Client: What are the target and the starting binder?

Consultant: The target is a putative nickel-responsive regulator from Acetobacter orientalis, possibly just one domain of it: MERITITIDADLLRIVDTVMKRRGYTSRSEAIRDMIRDTASHEEALSGDGPCVAVLDYVYDHKTRALAQRLTEELHDHYELSIASMHVHLDREHCLETTVLRGPNSALQTLSDTITTQRGVHNAHLHVIPLNKISYD

The binder is a 65-residue minibinder: MSSKKKKRREKLIEEIVRQIRRIFFRVLAKNPKNFGNSSVGKIFRELEKRLKEFIEELKKALFKN

The predicted pose of the binder on its target:
Amino acid sequence: MERITITIDADLLRIVDTVMKRRGYTSRSEAIRDMIRDTASHEEALSGDGPCVAVLDYVYDHKTRALAQRLTEELHDHYELSIASMHVHLDREHCLETTVLRGPNSALQTLSDTITTQRGVHNAHLHVIPLNKISYD
Amino acid sequence: MSSKKKKRREKLIEEIVRQIRRIFFRVLAKNPKNFGNSSVGKIFRELEKRLKEFIEELKKALFKN
């Protein structure tokens, strides 16, 4: 890991601190590193349909039986993209779903959009990891 | 398995784990009442245990056994 020293404006530092608190980073350095990775992932998504792994997370109200079934069916309909899922009961009414996906970036974005636009799905986030930066180096 | 391939797999797993841990922090910060009588430390231990189990499943599914 390389160490650098930078000078930034107070307004920019406030943005970093805000993101750190909202996203749950434990340090400014972690927040900045992830901002750089997110920018690189965005550039990769704009450049085409390279192979990716992604982490999709969302909260949903599992007392709605039709919703849970639809979400399961969507992941099953795209079984080639779904690698593994972790399901956590947050309380009596809400579940956290975390699903690791693999496939072309466009397919992962489309599946994520299909799931996260369902009524009853909240706090959705997709983090994309372009494999051509990891796999080929 | 080559050293480069092993290092690549380790980097991918580290990034996935980092993202999942961020999910845990976001969820706990937004919904503190969901963990009512339990201490935050106890809840994090249970989540980390679940994550360890998930990582092993994930490695098998992402990489050839």

Client: Where do they meet?

Consultant: The binder's two helices lie across the target's strands, covering a greasy surface that includes Val53, Val55, Met86, Val100 and Ile129, with Asp57 and His127 nearby. Every structure and binding effect here is a computational prediction, not a measurement. Each mutant is compared with the reference, the best design so far.

Client: Would p.Val27Thr/p.Glu46Gln be worth keeping in the binder?

Consultant: Not especially; predicted binding barely changes. In the first helix, Val27 rests against target Leu90 and Leu96, while the more polar threonine keeps only Leu90. Position 46, in the second helix, has no lasting contact either way, and binder Arg50 loses its hydrogen bond to the backbone of target His87. The starting design remains the reference.

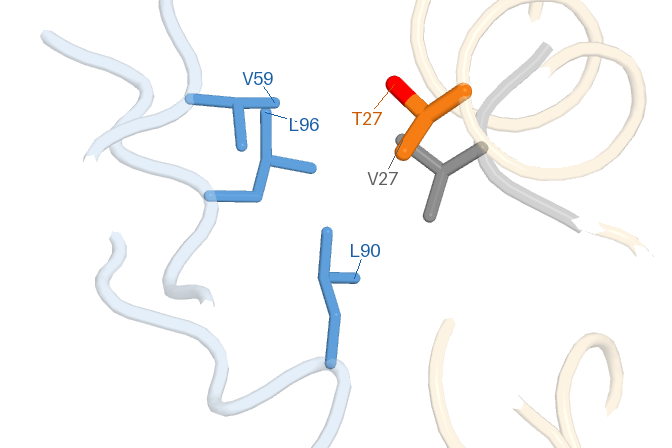
Position 27 in p.Val27Thr, with the old side chain gray, the new one orange, and target Val59, Leu90 and Leu96 blue. These views use one predicted model apiece and draw its polar contacts as dashes; only those that persist from model to model count as bonds in the text.

Client: How does p.Leu12Asp/p.Val27Ile change affinity?

Consultant: It probably lowers it sharply, and no reliable bound arrangement emerges. Binder Leu12, in the first helix, normally nestles against target Val53, Ile129 and Leu131. Burying a charge there is the likelier problem, since isoleucine at 27 keeps valine's hydrophobic character.

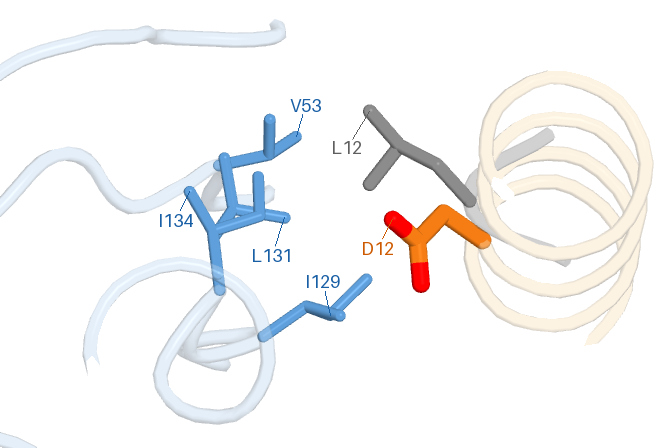
The p.Leu12Asp change beside target Val53, Ile129, Leu131 and Ile134.

Client: Does p.Arg8Met/p.Arg26Leu weaken the interaction?

Consultant: No, it is predicted to be essentially unaffected. Both positions lie in the first helix. Met8 keeps arginine's contacts with target Ile134 and Ser135 and adds Tyr136. Leu26 gives up the salt bridge to target Asp57, and binder Gln19 loses its hydrogen bond to target His127. Either those links matter little or the new packing offsets them.

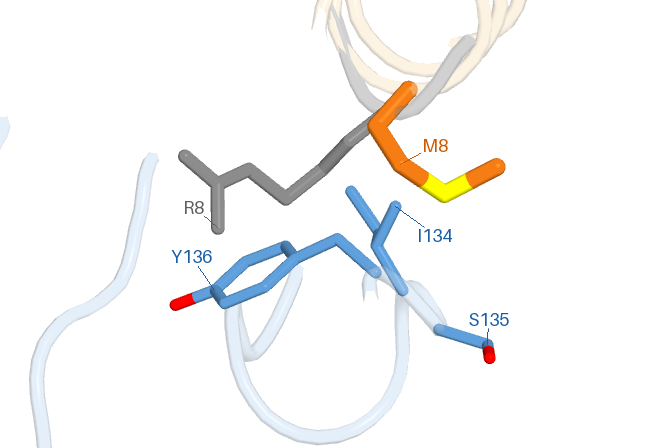
The p.Arg8Met change beside target Ile134, Ser135 and Tyr136.

Client: With p.Arg8Ala/p.Phe54His, would the complex be more or less stable?

Consultant: Much less stable in the prediction, with the binder's placement uncertain. Alanine removes most of the side chain that meets target Ile134 and Ser135. Phe54, in the second helix, covers target Ala84, Ser85, Met86 and Val100, and a smaller, polar histidine plausibly suits that patch poorly.

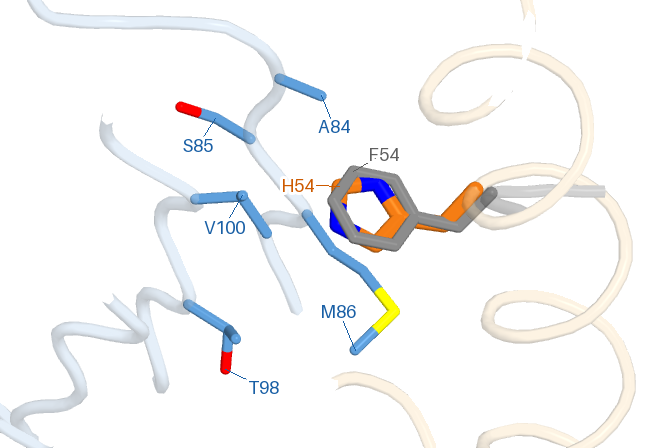
The p.Phe54His change beside target Ala84, Ser85, Met86, Thr98 and Val100.

Client: Is p.Ile16Asp/p.Val27Leu worth adopting?

Consultant: No, predicted binding declines steeply, and no dependable pose remains. Ile16, in the binder's first helix, sits on target Val53, Val55 and Val100. Aspartate would shed water there without gaining a charged partner, which seems costlier than the conservative swap at 27.

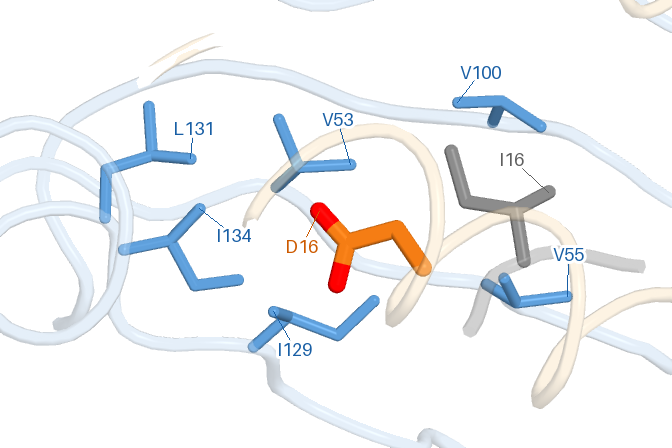
The p.Ile16Asp change overlaid on the reference pose, with target Val53, Val55, Val100, Ile129, Leu131 and Ile134.

Client: What does p.Asn34Trp/p.Leu58Ala do to affinity?

Consultant: It probably lowers it. In the binder's loop, Asn34 touches target Asp91; tryptophan instead reaches Val59, Leu90, His94 and Asn123, hydrogen-bonding to His94. In the second helix, Leu58 leans on target Val100, whereas alanine only grazes Ile83 and Ala84. Binder Ile16 also leaves Val100, so the loop's gains may not repay thinner central packing.

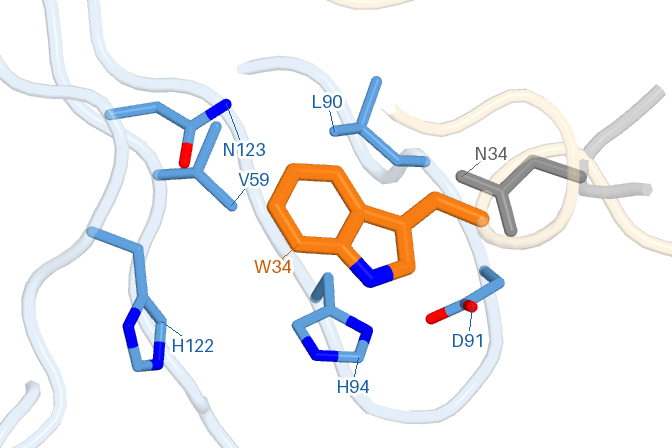
The p.Asn34Trp change beside target Val59, Leu90, Asp91, His94, His122 and Asn123.

Client: Does p.Leu12Gln/p.Leu62His loosen the complex?

Consultant: Yes, the predicted interaction is far weaker, with no trustworthy pose. Glutamine makes position 12 polar against its hydrophobic patch. Histidine replaces the leucine that meets target Ile83 at the end of the second helix. Either change could be responsible.

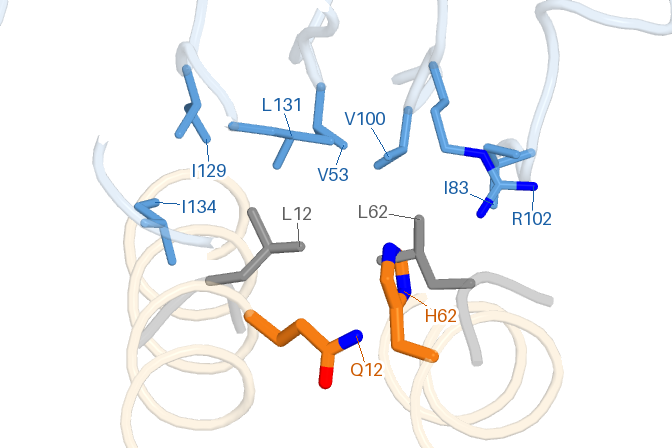
The p.Leu12Gln/p.Leu62His changes overlaid on the reference pose, with target Val53, Ile83, Val100, Arg102, Ile129, Leu131 and Ile134.

Client: How stable would the complex be with p.Leu12His/p.Ile16Ser?

Consultant: Far less stable, the modelling suggests, and the binder finds no convincing position. Binder Leu12 and Ile16 sit a helical turn apart and share target Val53. Making both polar presumably strips away a continuous hydrophobic ridge.

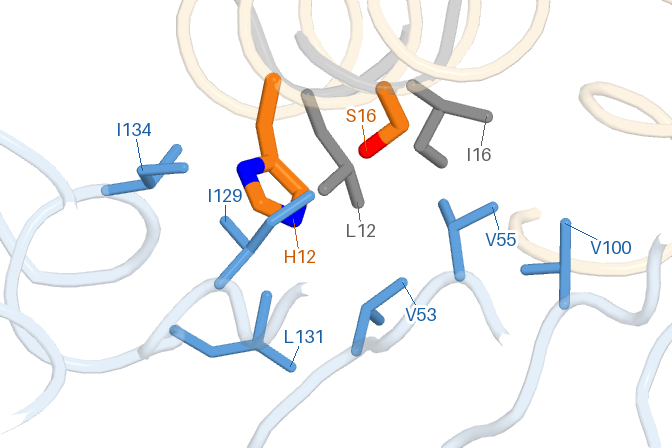
The p.Leu12His/p.Ile16Ser changes overlaid on the reference pose, with target Val53, Val55, Val100, Ile129, Leu131 and Ile134.

Client: Would p.Phe54Tyr/p.Leu58Ala be worth keeping?

Consultant: No, predicted binding falls greatly. Tyr54 retains phenylalanine's packing and adds hydrogen bonds to target Thr98 and the nearby backbone. Ala58 again abandons target Val100, and binder Ile20 loses target Thr98. The contacts don't explain so large a drop, though burying a hydroxyl may cost more than its bonds return.

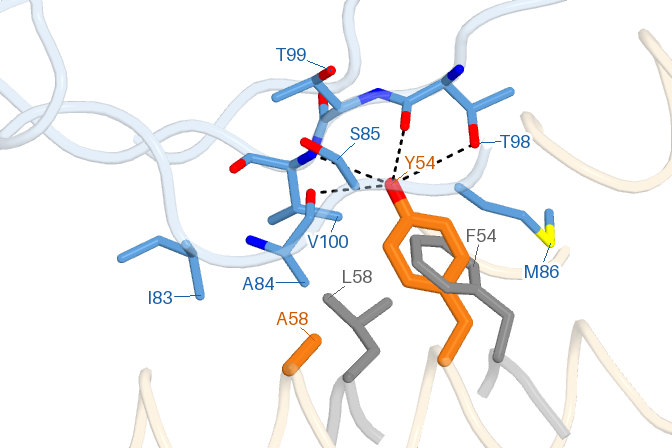
The p.Phe54Tyr/p.Leu58Ala changes beside target Ile83, Ala84, Ser85, Met86, Thr98, Thr99 and Val100.

Client: How does p.Arg22Gln/p.Val27Ile affect affinity?

Consultant: It probably leaves it unchanged. Position 22, in the first helix, makes no persistent contact before or after. Ile27 trades target Leu90 and Leu96 for Val59. Its tolerance here points to Asp12 as the trouble in p.Leu12Asp/p.Val27Ile.

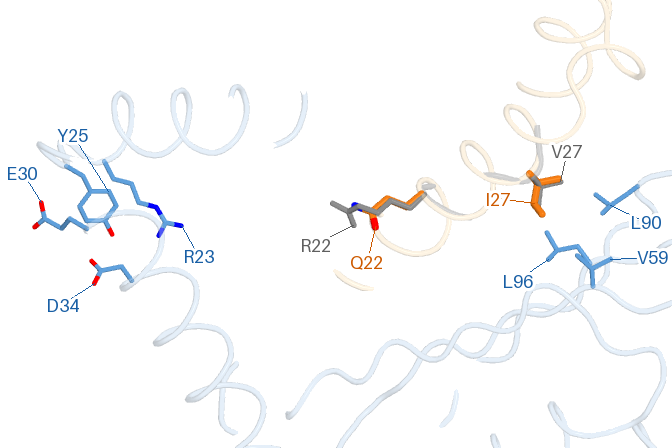
The p.Arg22Gln/p.Val27Ile changes with target Arg23, Tyr25, Glu30, Asp34, Val59, Leu90 and Leu96.

Client: Does p.Gln19Ile/p.Glu46Gln weaken the interaction?

Consultant: No, it is predicted to tighten, and this mutant becomes the reference. In the first helix, Gln19 hydrogen-bonds to target His127; isoleucine gives up that bond but packs against Val55, His127 and Ile129. Binder Glu15 also loses its bond to His127, while binder Arg26 gains one to target His125. Gln46 still has no stable contact and appeared earlier in a neutral mutant, so the wider hydrophobic contact at 19 is the likelier cause.

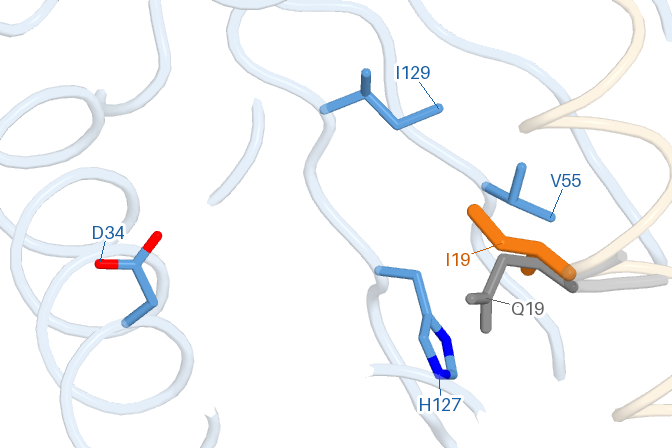
The p.Gln19Ile change beside target Asp34, Val55, His127 and Ile129.

Client: Would p.Leu12Val/p.Phe54Trp make that complex more or less stable?

Consultant: Less stable, by prediction. The shorter Val12 keeps target Val53 and Ile134 but no longer reaches Ile129 or Leu131. Trp54 preserves phenylalanine's contacts and adds a hydrogen bond to the backbone of target Ser85. Lost reach at 12 could explain the decline, though tryptophan's bulk may contribute.

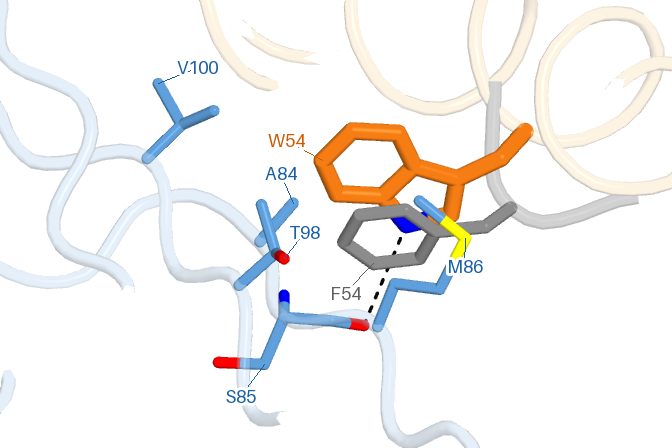
The p.Phe54Trp change beside target Ala84, Ser85, Met86, Thr98 and Val100.

Client: Is there a case for adopting p.Arg8Ala/p.Lys42Glu?

Consultant: Not much; computed binding hardly moves. Ala8 touches target Tyr136 in place of Ile134 and Ser135, and position 42, in the second helix, stays out of steady contact. Arg8 looks dispensable, which implicates His54 in the earlier p.Arg8Ala/p.Phe54His result.

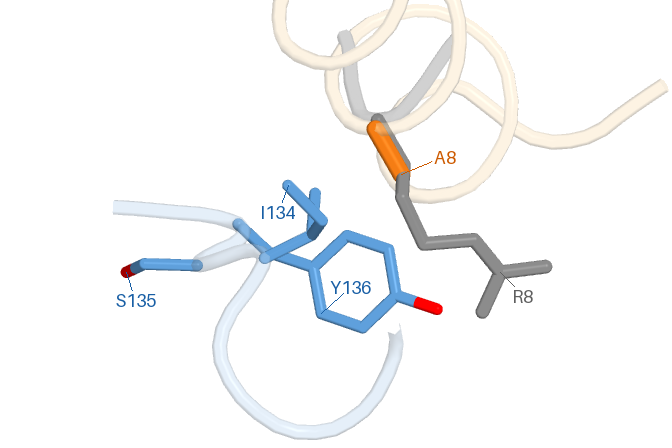
The p.Arg8Ala change beside target Ile134, Ser135 and Tyr136.

Client: What happens to affinity with p.Phe54Ile/p.Leu62Tyr?

Consultant: It probably drops. Ile54 holds target Ala84 and Met86 but loses Ser85 and Val100, suggesting it cannot cover what the flat ring does. Tyr62 still meets target Ile83 and Arg102, but the backbone hydrogen bond to Arg102 disappears. Both changes may contribute.

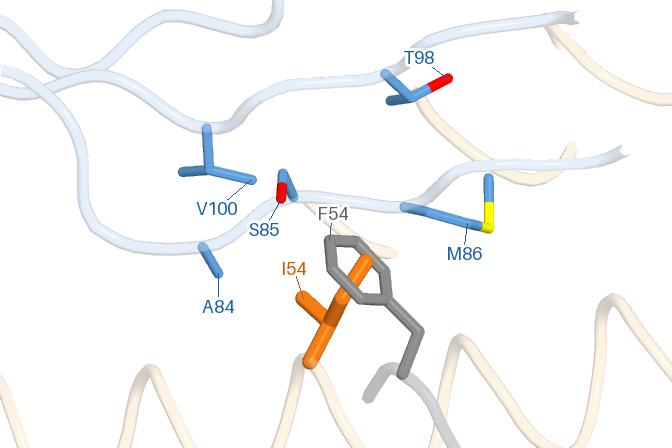
The p.Phe54Ile change beside target Ala84, Ser85, Met86, Thr98 and Val100.

Client: Does p.Arg50Ile/p.Phe54Leu weaken the interaction?

Consultant: Yes, in the prediction it does. Position 50, in the second helix, touches target Met86 as either residue. Leu54 keeps target Ala84 and Ser85 but loses Met86 and Val100, and binder Leu62 loses its backbone bond to target Arg102. Hydrophobicity alone appears insufficient at 54.

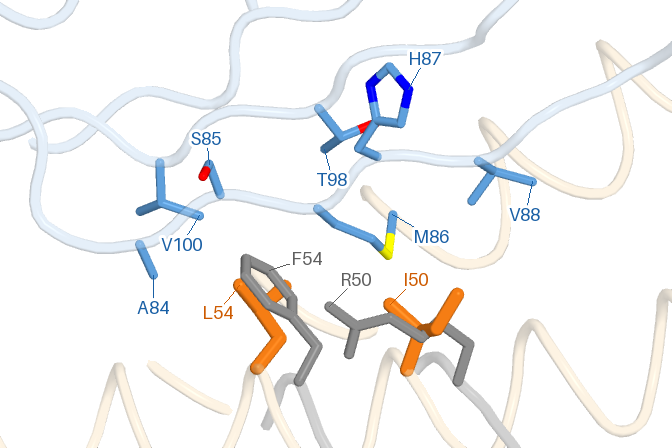
The p.Arg50Ile/p.Phe54Leu changes beside target Ala84, Ser85, Met86, His87, Val88, Thr98 and Val100.

Client: With p.Ile23Arg/p.Leu47Phe, would the complex be more or less stable?

Consultant: More stable, as modelled, so this becomes the reference. In the first helix, Ile23 lies against target Asp57 and Leu96. Arginine leaves Leu96, forms a salt bridge with Asp57, packs against His125 and hydrogen-bonds to the backbone of Asn123. In the second helix, Phe47 keeps leucine's contact with target Val88 and adds Met86.

The binder also shifts: its Ile43 reaches target Leu90 and its Gln46 bonds to the backbone of target His89, while its Phe24 leaves target Met86. Charge pairing and broader packing both plausibly help, but their shares cannot be separated.

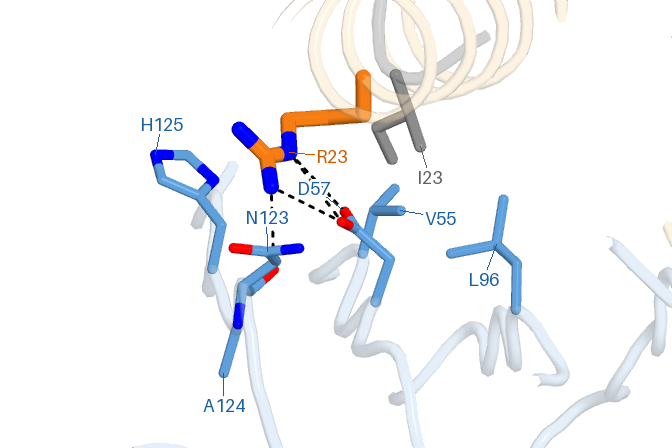
The p.Ile23Arg change beside target Val55, Asp57, Leu96, Asn123, Ala124 and His125.

Client: Which design comes out best overall?

Consultant: That last mutant, carrying p.Gln19Ile/p.Ile23Arg/p.Glu46Gln/p.Leu47Phe, has a confidently modelled interface and better predicted binding than the start: MSSKKKKRREKLIEEIVRIIRRRFFRVLAKNPKNFGNSSVGKIFRQFEKRLKEFIEELKKALFKN

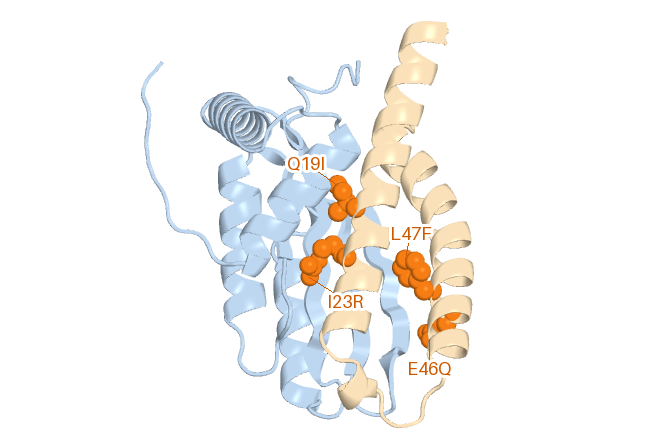
The whole final complex, with the target pale blue, the binder pale orange, and side chains that differ from the start as orange spheres.

Client: So what does this target want from a binder?

Consultant: The predictions favor a hydrophobic ridge of binder Leu12, Ile16 and Ile19 over target Val53, Val55, Ile129 and Leu131. On the second helix they favor Phe54 across target Ala84 to Met86, Leu58 against Val100 and Leu62 against Ile83. They also favor, as a pair, binder Arg23 facing target Asp57 and binder Phe47 over target Met86 and Val88. Binder positions 8, 22, 26, 27 and 42 appear more forgiving.

Although every change comes with a partner, the predictions argue against polar or charged residues at binder positions 12 and 16, shorter side chains at 12 and 58, and replacing Phe54. Extra hydrogen bonds do not appear to make up for lost hydrophobic packing.